Antibody Fv variants against a molybdopterin synthase sulfur carrier subunit: interface review

The target is the molybdopterin synthase sulfur carrier subunit from Nocardioidaceae, a small protein that carries the sulfur used in making the molybdenum cofactor. The binder is an antibody Fv, with HC for the heavy-chain variable domain and LC for the light-chain one. Structures and binding effects alike are computed, not measured: each call rests on how a structure prediction model judges the interface, and whether any of these designs really binds is unknown. Residues are numbered sequentially along each chain as shown, not by an antibody scheme.

Target sequence: MRDDTETHAQPGRLHEVSETQVIRVRYWAAARSAAGVAEEDVEVAGPVTLAELRAAVVGRHPGTRLPEVVGVCSVLVGERPVSSGDPAAVVIHPGETVEFLPPFAGG

Starting design, HC then LC: VH: DVQLQESGPSLVKPSQTLSLTCSVTGDSSRSDFWSWIRKFPGNRLEYMGYVLDYGYSIYNPSLKSRISITRDTSKNQYYLDLNSVTTEDTATYYCANEDGVYWGQGTLVTVSA VL: DIVLTQSPATLSVTPGNSVSLSCRASQSVFDNLHWYQQKSHESPRLLIKYASTLESGIPSRFSGSGSGTDFTLSINSVETEDFGMYFCQQDFVDPFTFGGGTKLEIK

A model of the two together, with the target as the first chain:
């Protein structure tokens, strides 16, 4: 049975299909201190890689330690840990949340 | 304006599971993580682990197979379970928020035969 | 694990004098080093965050310095309410760790 509530129904349905989409980025511990904010929305045109997202957030916080910190963070995408070691192979979709968490000490 | 309070048994026997509750009242942050820390006799502090708002947990590897930190969002409560305790787990147990501004009062748990 | 070594273990001081407490990390934690005070029968109280930032409500006689591996907590003109334990803590990598503490006591 079709949902009787259309969250996009109305003249604003075109507005709801706008080309602006976001990935929510949350920073923890060292990443939070480096970014200077706990979280932010990054506007995207479509899916991006983790490598691209790192570059984007670094560019939004010039002159900070964020480049060094996000390069070593443990990452969650969609509430799940990233298993790939290649950030260019990790795809993040609009509407997802990315967490930059402390790494575990090397071993 | 945020208040944390630990509750649970003060005496636990070896080999049992230690179960504690952290109750959070006031202006809680949904972007925080919530931690368990313990203080041993002799003033040594150990960071046991933490849980994110959607239930993802990070644990100290020294406790790896024995520890579980979970949450109940509807009750604004966070839980510590520590399995197979020994007398070396005797400590004061604290819950705290991510940046360490808010702490519970602590609860002493004695593990004794 | 990152080991934080605090020295001295006990520091005796006459009120009105100034002191410095040392915390050394076994590897760099950048500025992700925090200082706590704990008095008898109380919970830890955050004093300094991110090596040098004074927490709201903490007296200005407290200050922190250092980065990387070598950190100092300074108390200018110690007051009687300052006696107790002081701990450093790092949150750069998991597991987070505390130092062994410095007991500040009246001389």
């Amino acid at each position: 049975m079709r949902d009787d509530t259309e969250t996009h129904a109305q003249p604003g349905r075109l507005h709801e299909v706008s080309e602006t989409q976001v990935i929510r980025v949350r920073y923890w511990a060292a990443a939070r201190s480096a970014a200077g904010v706990a979280e932010e929305d990054v506007e995207v045109a479509g899916p991006v890689t983790l490598a691209e997202l790192r570059a984007a957030v670094v560019g939004r916080h010039p002159g900070t330690r964020l480049p060094e910190v996000v390069g070593v963070c443990s990452v969650l995408v969609g509430e799940r840990p990233v298993s790939s070691g290649d950030p260019a192979a990790v795809v993040i979709h609009p509407g997802e949340t990315v967490e930059f968490l402390p790494p575990f000490a090397g071993g | 304006d945020v208040q944390l309070q630990e509750s649970g048994p003060s005496l636990v026997k070896p080999s049992q599971t230690l179960s504690l509750t952290c109750s959070v009242t006031g202006d809680s942050s949904r972007s925080d993580f919530w931690s368990w820390i313990r203080k041993f006799p002799g003033n040594r502090l150990e960071y046991m682990g933490y849980v994110l708002d959607y239930g993802y947990s990070i644990y100290n590897p020294s406790l790896k197979s024995r520890i579980s930190i979970t949450r109940d969002t509807s009750k604004n409560q966070y839980y510590l379970d520590l399995n197979s305790v020994t007398t070396e787990d005797t400590a004061t147990y604290y819950c705290a928020n991510e940046d360490g501004v808010y702490w519970g009062q602590g609860t002493l748990v004695t593990v004794s035969a | 694990d990152i080991v934080l070594t605090q020295s001295p273990a006990t520091l005796s001081v006459t009120p009105g004098n100034s002191v410095s407490l040392s915390c050394r990390a076994s590897q760099s934690v950048f500025d992700n080093l925090h200082w706590y005070q704990q008095k008898s029968h109380e919970s830890p109280r955050l004093l300094i965050k991110y090596a040098s930032t004074l927490e709201s409500g903490i007296p200005s006689r407290f200050s922190g310095s250092g980065s990387g591996t070598d950190f100092t907590l300074s108390i200018n003109s110690v007051e009687t309410e300052d006696f107790g334990m002081y701990f450093c803590q790092q949150d750069f990598v998991d597991p987070f760790t505390f130092g062994g503490g410095t007991k500040l006591e009246i001389k």

The site on the target combines greasy surface with charge. Strands supply R26, W28, L76, E99 and L101; helices supply A30, R32, S33 and R65; loops supply A29, E79 and the run P102, P103, F104 and A105. In the starting model, HC covers W28 and L101 with F33 and L52, pairs D53 with the target's R26, and sets Y54 against E79 and E99. LC places F30, D31 and N32 near R65, and lays its third loop, from F92 to F96, along A30 and the proline-rich stretch. This starting design is the first working design.

The first variant carries three mutations: HC S31M, LC F30Y and LC D94N. In the working design, HC S31 makes only slight contact with the target's R26, W28 and R32, LC F30 lies against R65, and LC D94 touches P102 and F104 while its backbone hydrogen-bonds with the backbones of P103 and A105. According to the structural model, the trio strongly decreases binding to the target. The model no longer settles on a way of seating the binder, so there are no new contacts to read, and nothing here separates the three mutations. The working design stays as it was.

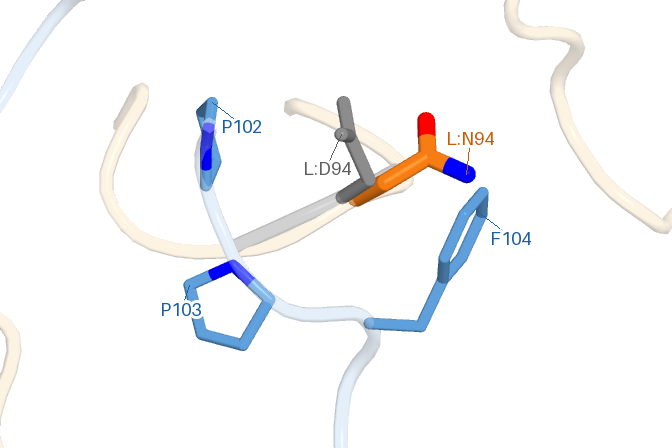
LC D94N, with the variant laid onto the earlier design's pose: the old side chain is gray, the new one orange, and the target's P102, P103 and F104 blue. Dashes in these pictures mark polar contacts in a single prediction; some don't hold up in repeat predictions, and the text doesn't count them.

The next variant makes LC F30Y alone, again at the first light-chain loop, where F30 rests on the target's R65. The mutation is likely neutral for binding relative to the working design. Y30 keeps the contact with R65. Tyrosine is phenylalanine plus a hydroxyl, so the aromatic face that meets the arginine is probably preserved, and the added polarity appears to cost nothing. With no predicted gain, F30 remains in the working design.

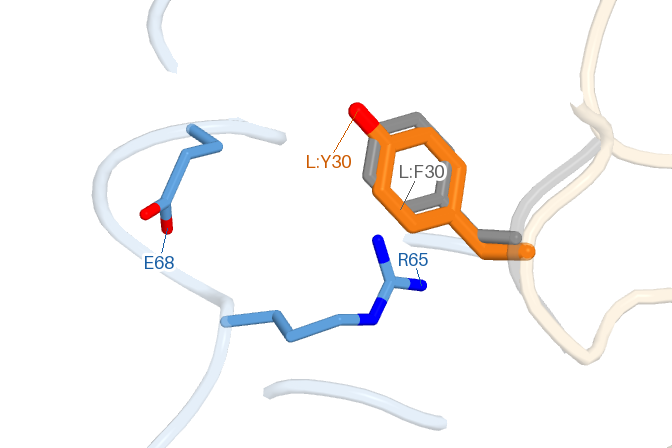
LC F30Y beside the target's R65 and E68.

LC F92H changes the third light-chain loop, where F92 sits against the target's A30. With the working design as the baseline, the mutation is predicted to lower affinity for the target by a wide margin. The binder's placement becomes uncertain in the model, so the fate of the A30 contact cannot be followed. Histidine is still a ring but a more polar one, which likely suits a small, greasy alanine less well than phenylalanine does. F92 is retained.

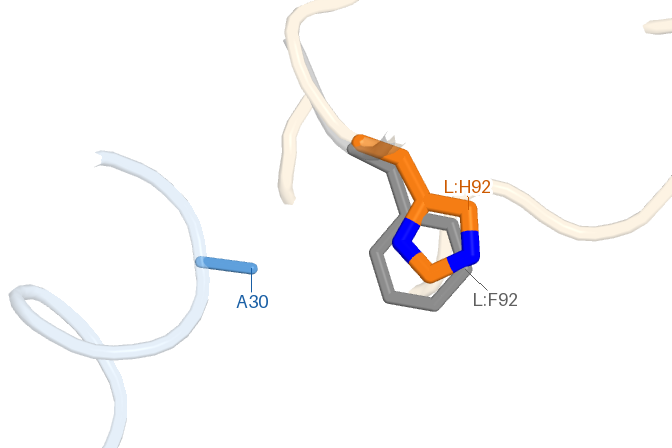
LC F92H near the target's A30, with the variant laid onto the earlier design's pose.

Three mutations in and beside the second heavy-chain loop come together next: HC L52Y, HC Y54D and HC Y59F. L52 covers the target's W28 and L101, Y54 lies on E79 and E99 with a hydrogen bond to E99, and Y59 just brushes F104. It is through this set that the binder is modified, and its predicted affinity falls sharply. The modelled pose is lost. An aspartate facing two target glutamates would be expected to meet repulsion, which makes Y54D a suspect, but the set does not isolate it. None of the three is carried forward.

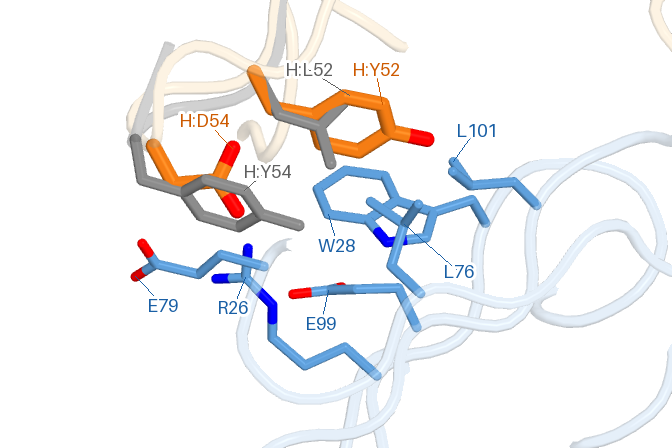
HC L52Y and HC Y54D around the target's R26, W28, L76, E79, E99 and L101, with the variant laid onto the earlier design's pose.

LC D94S returns to the light-chain residue that touches P102 and F104 and holds P103 and A105 through its backbone. The prediction for this variant is that it binds the target worse, a plain loss but not a collapse. S94 keeps the backbone hydrogen bonds and the contact with F104, while the contact with P102 goes. Serine is smaller than aspartate, so the likely cost is side-chain coverage at this edge of the site. D94 stays in the working design.

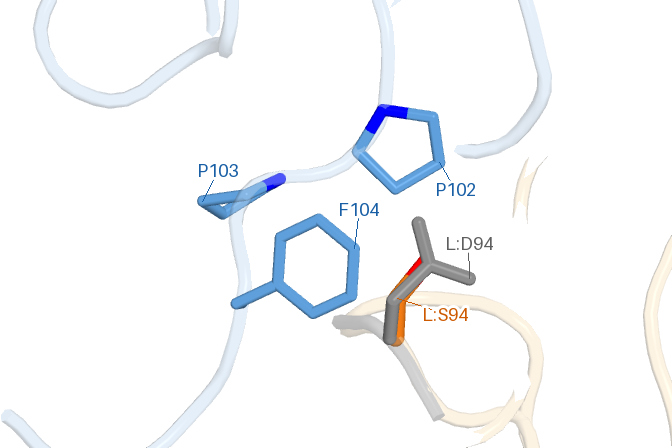
LC D94S beside the target's P102, P103 and F104.

Another triple variant follows: HC D53H, LC F30M and LC N32E. D53 forms a salt bridge with the target's R26, F30 lies on R65, and N32 touches A30 and hydrogen-bonds to R65. According to the structural model, the combination decreases binding to the target, again plainly. H53 keeps a hydrogen bond to R26 and touches W28, M30 spreads over R65, E68 and V69, and E32 holds on to A30 without the bond to R65. HC R30 gains a salt bridge with the target's E39, while HC P61 loses F104. Giving up the full charge pair at R26 may matter, but the mutations cannot be told apart. The working design is unchanged.

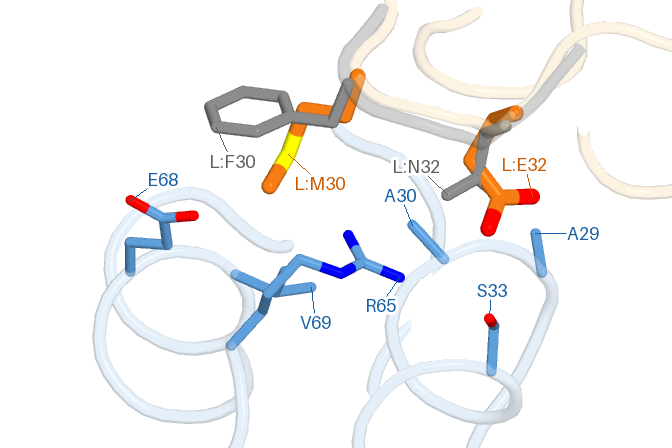
LC N32E and LC F30M near the target's A29, A30, S33, R65, E68 and V69.

HC D53E tests the same heavy-chain position by itself, lengthening the acidic side chain that pairs with the target's R26. The mutation is likely detrimental to binding the target, relative to the working design. E53 still forms the salt bridge with R26, so the listed contacts do not explain the loss. Glutamate is one carbon longer than aspartate, and the extra length may simply fit less well. D53 remains.

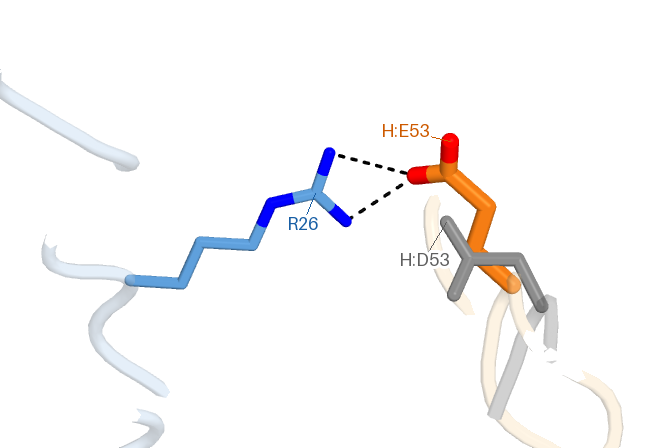
HC D53E facing the target's R26.

HC Y56R replaces an aromatic residue of the second heavy-chain loop that lies on the target's L76. With the working design as the baseline, this mutation is predicted to lower affinity greatly. The model gives no dependable placement for the variant. A charged arginine in place of a tyrosine is a poor match for a leucine, which likely accounts for at least part of the loss. Y56 is kept.

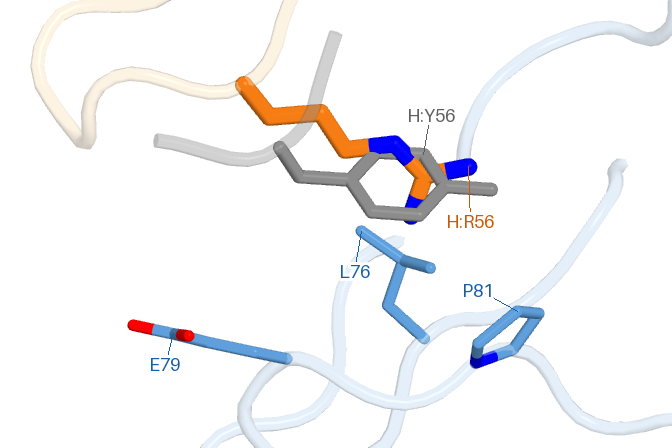
HC Y56R near the target's L76, E79 and P81.

The next variant combines HC Y54H, LC F30Y and LC D94N. At the outset Y54 lies on the target's E79 and E99 and hydrogen-bonds to E99, F30 rests on R65, and D94 touches P102 and F104 with its backbone bonded to P103 and A105. It is through these three mutations that the binder is modified, and its predicted affinity rises markedly. H54 keeps both glutamate contacts and the bond to E99; Y30 keeps R65; N94 keeps F104 and the backbone bonds while its side chain adds a hydrogen bond to the backbone of P102. HC S31 also gains a hydrogen bond to R26. F30Y is predicted neutral by itself, so the gain more likely comes from Y54H, D94N or the combination. All three mutations enter the working design.

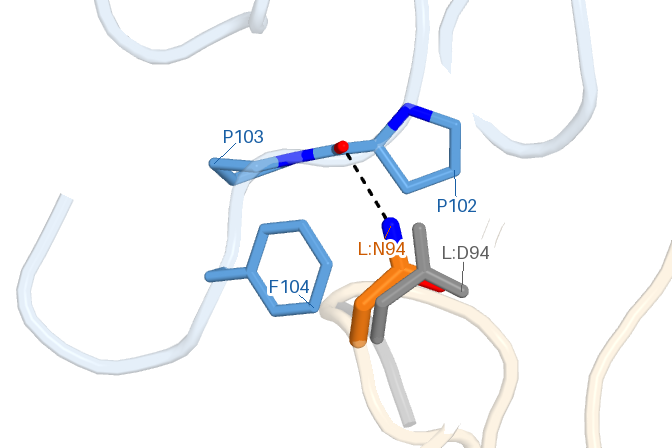
LC D94N beside the target's P102, P103 and F104.

HC Y56L goes back to position 56, where tyrosine now touches the target's L76, P81 and L101. The prediction for this mutation is that the binder holds the target worse than the working design does. L56 stays on L76 but gives up P81 and L101. Leucine is greasy yet smaller than tyrosine and has no ring, so it likely covers less of this patch. Y56 stays.

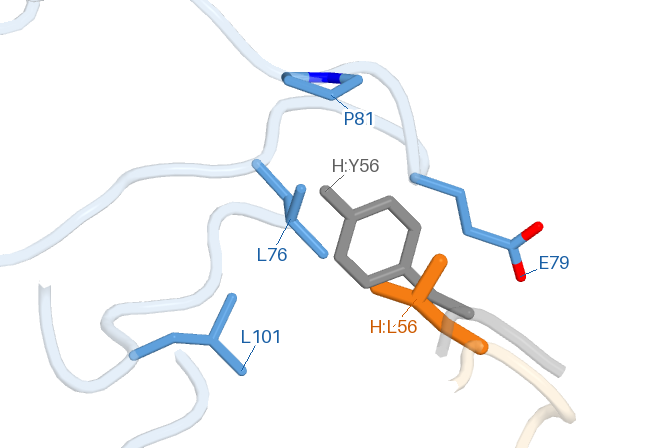
HC Y56L near the target's L76, E79, P81 and L101.

LC F96L trims the aromatic residue at the end of the third light-chain loop, which lies on the target's P102. According to the structural model, the mutation strongly decreases binding to the target. L96 has no lasting contact with the target, and a new one between LC D91 and the target's A29 does not make up for it. The flat ring of phenylalanine probably suits the proline better than leucine's smaller, branched chain. The working design keeps F96.

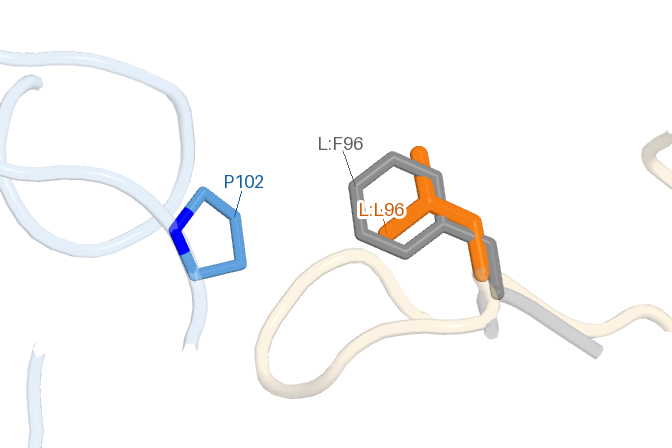
LC F96L near the target's P102.

HC H54T changes the histidine that lies on the target's E79 and E99 and hydrogen-bonds to E99. Relative to the working design, the mutation is likely very detrimental to binding. T54 only grazes R26, E79 and E99, the bond to E99 is gone, and so is the one between HC S31 and the target's R26. Threonine is polar but small, and likely too short to replace what histidine does between the two glutamates. H54 is retained.

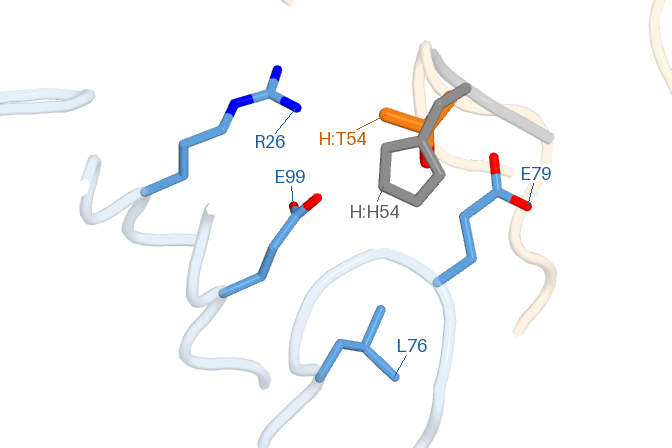
HC H54T near the target's R26, L76, E79 and E99.

LC N94S tries serine in place of the asparagine whose side chain hydrogen-bonds to the backbone of P102, and which also touches F104 and holds P103 and A105 through its backbone. With the working design as the baseline, the mutation is predicted to lower affinity for the target, by a plain margin. S94 keeps F104 and the backbone bonds but not the one to P102. As with D94S, the smaller side chain is the likely weakness. N94 remains.

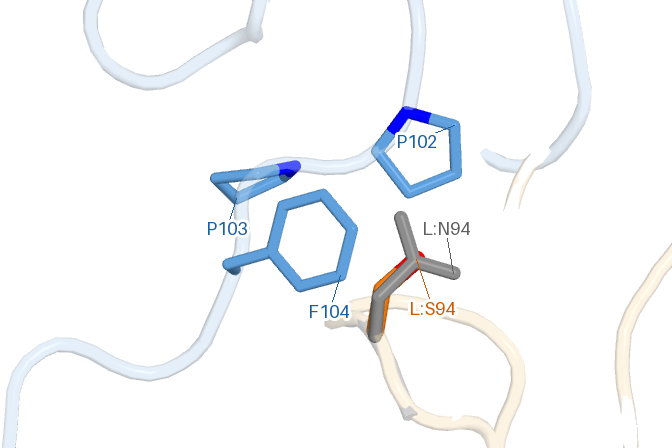
LC N94S beside the target's P102, P103 and F104.

LC N94D puts aspartate back at the same position, now alongside HC H54 and LC Y30. It is through this single mutation that the binder is modified, and its predicted affinity holds steady. D94 keeps F104 and the backbone bonds to P103 and A105, but the side-chain bond to P102 disappears. That bond therefore seems to add little by itself, and the two similarly sized polar side chains look interchangeable. This also makes D94N an unlikely source of the earlier large gain, and leaves Y54H the stronger candidate. The working design keeps N94.

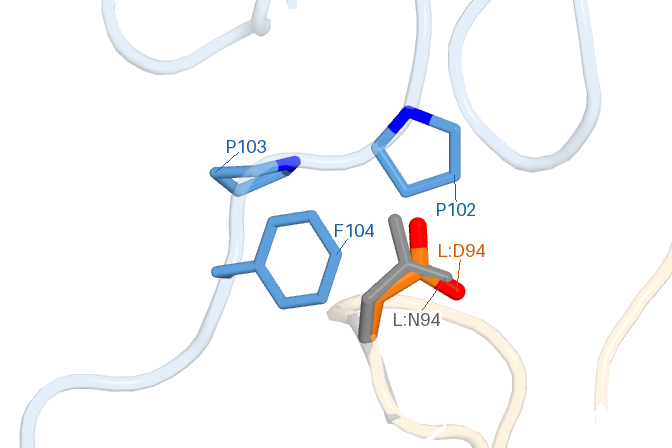
LC N94D beside the target's P102, P103 and F104.

HC E98M alters the third heavy-chain loop, where the E98 side chain hydrogen-bonds to the backbone of the target's A29 and forms a salt bridge with R32. The prediction for this mutation is that it makes the binder hold the target better, a plain improvement. M98 gives up both polar links and lies instead on W28 and R32. Methionine's long, greasy, flexible chain probably suits the tryptophan surface well enough to outweigh the lost charge pair. M98 joins the working design.

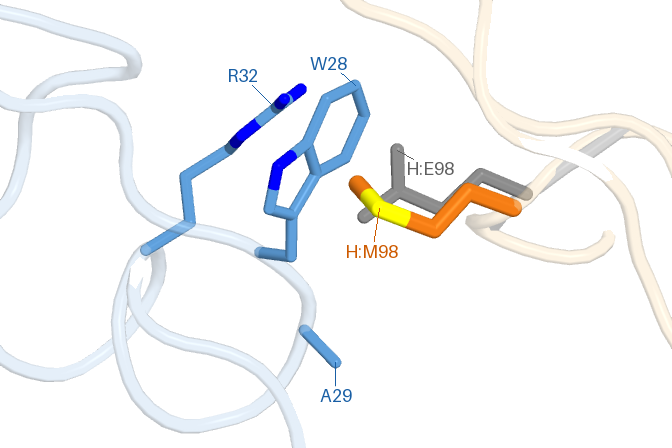
HC E98M near the target's W28, A29 and R32.

Three mutations are combined again: HC D32L, HC H54N and LC N94L. D32 makes only marginal contact with the target's W28, H54 lies on E79 and E99 with its bond to E99, and N94 holds P102, P103, F104 and A105. According to the structural model, the set strongly decreases binding to the target. The binder loses its defined seat, so the contacts cannot show which mutation is to blame. N94L does remove a polar side chain, and H54N an aromatic one, but neither is tested alone. The working design is unchanged.

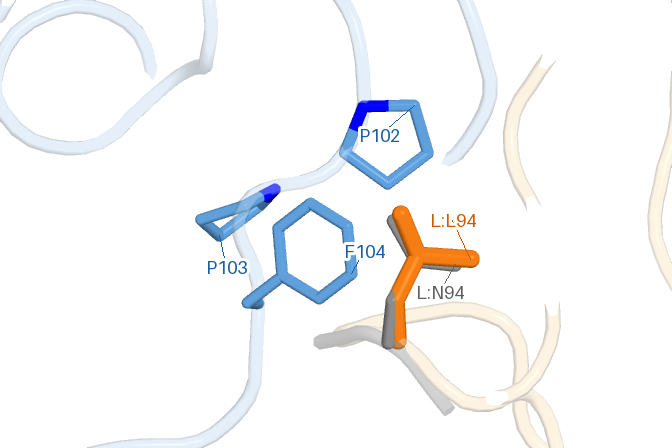
LC N94L beside the target's P102, P103 and F104.

HC Y56M puts a flexible, greasy chain where tyrosine touches the target's L76, P81 and L101. The mutation is likely detrimental to binding the target, relative to the working design, by a plain margin. M56 holds L76 alone, and a new contact between HC D53 and W28 does not compensate. Like leucine, methionine lacks the broad ring that seems to span this patch. Y56 stays in place.

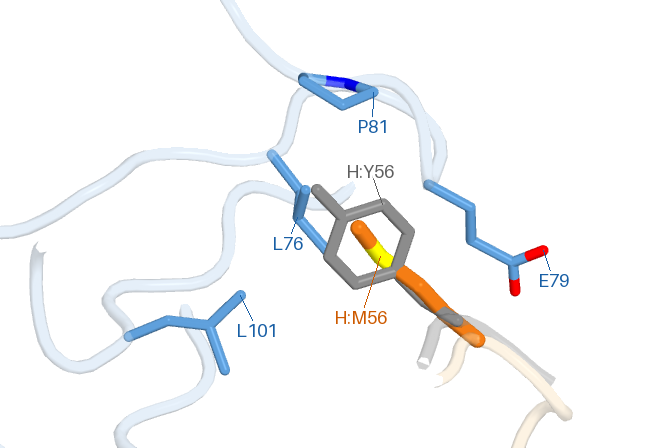
HC Y56M near the target's L76, E79, P81 and L101.

HC D53F replaces the acidic partner of the target's R26 with a large aromatic. With the working design as the baseline, the mutation is predicted to lower affinity for the target greatly. F53 still lies against R26, but the salt bridge is gone, and HC M98 loses its contact with W28. Phenylalanine carries no charge to answer the arginine, which is the likely main cost. D53 is kept.

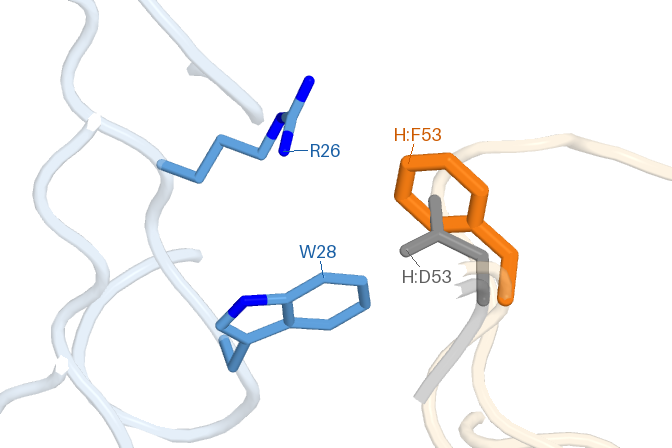
HC D53F near the target's R26 and W28.

The best design overall is therefore the working design that carries HC Y54H, HC E98M, LC F30Y and LC D94N. It is predicted to bind far better than the starting design, and the model places its interface with confidence.

Final design, HC then LC: VH: DVQLQESGPSLVKPSQTLSLTCSVTGDSSRSDFWSWIRKFPGNRLEYMGYVLDHGYSIYNPSLKSRISITRDTSKNQYYLDLNSVTTEDTATYYCANMDGVYWGQGTLVTVSA VL: DIVLTQSPATLSVTPGNSVSLSCRASQSVYDNLHWYQQKSHESPRLLIKYASTLESGIPSRFSGSGSGTDFTLSINSVETEDFGMYFCQQDFVNPFTFGGGTKLEIK

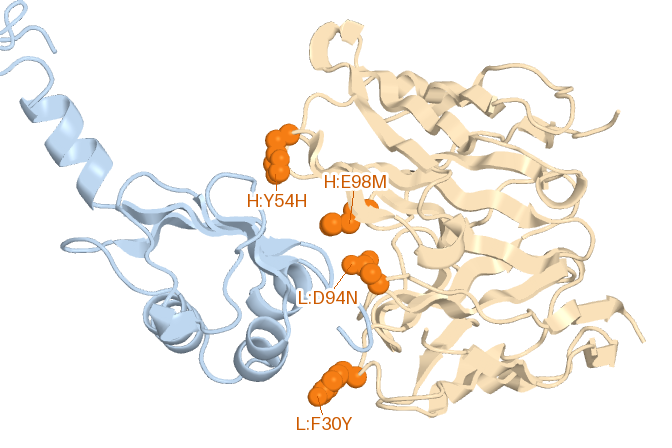
The whole final complex, with the target in pale blue, the binder in pale orange, and the side chains that differ from the start as orange spheres.

What this target wants, as far as the predictions go, is a binder that answers its charges precisely and covers its greasy patches with the right shapes. On HC, they favor a short acid at position 53 facing R26: glutamate keeps the salt bridge yet scores worse, phenylalanine far worse, and histidine appears only in a losing combination. At 54 they favor histidine against E79 and E99. Its benefit arrives with other mutations, though the tests around it point its way; threonine is clearly poor, and aspartate and asparagine occur only in failed sets. At 56 they favor tyrosine across L76, P81 and L101, over leucine, methionine and, above all, arginine. At 98 they favor greasy methionine on W28 over glutamate.

On LC, the predictions favor phenylalanine at both 92 and 96, against A30 and P102; histidine at the first and leucine at the second are both heavily penalized. Position 94 accepts aspartate or asparagine, but serine loses in both backgrounds. Position 30 tolerates phenylalanine or tyrosine on R65. HC L52 and LC N32 change only within losing groups, so keeping them is the cautious choice. HC S31M also deserves suspicion, since its two companions in the failed first variant later sit in an improved design. HC F33 and I58, and LC D31, Y50 and V93, make contacts but are never varied, so their importance remains open.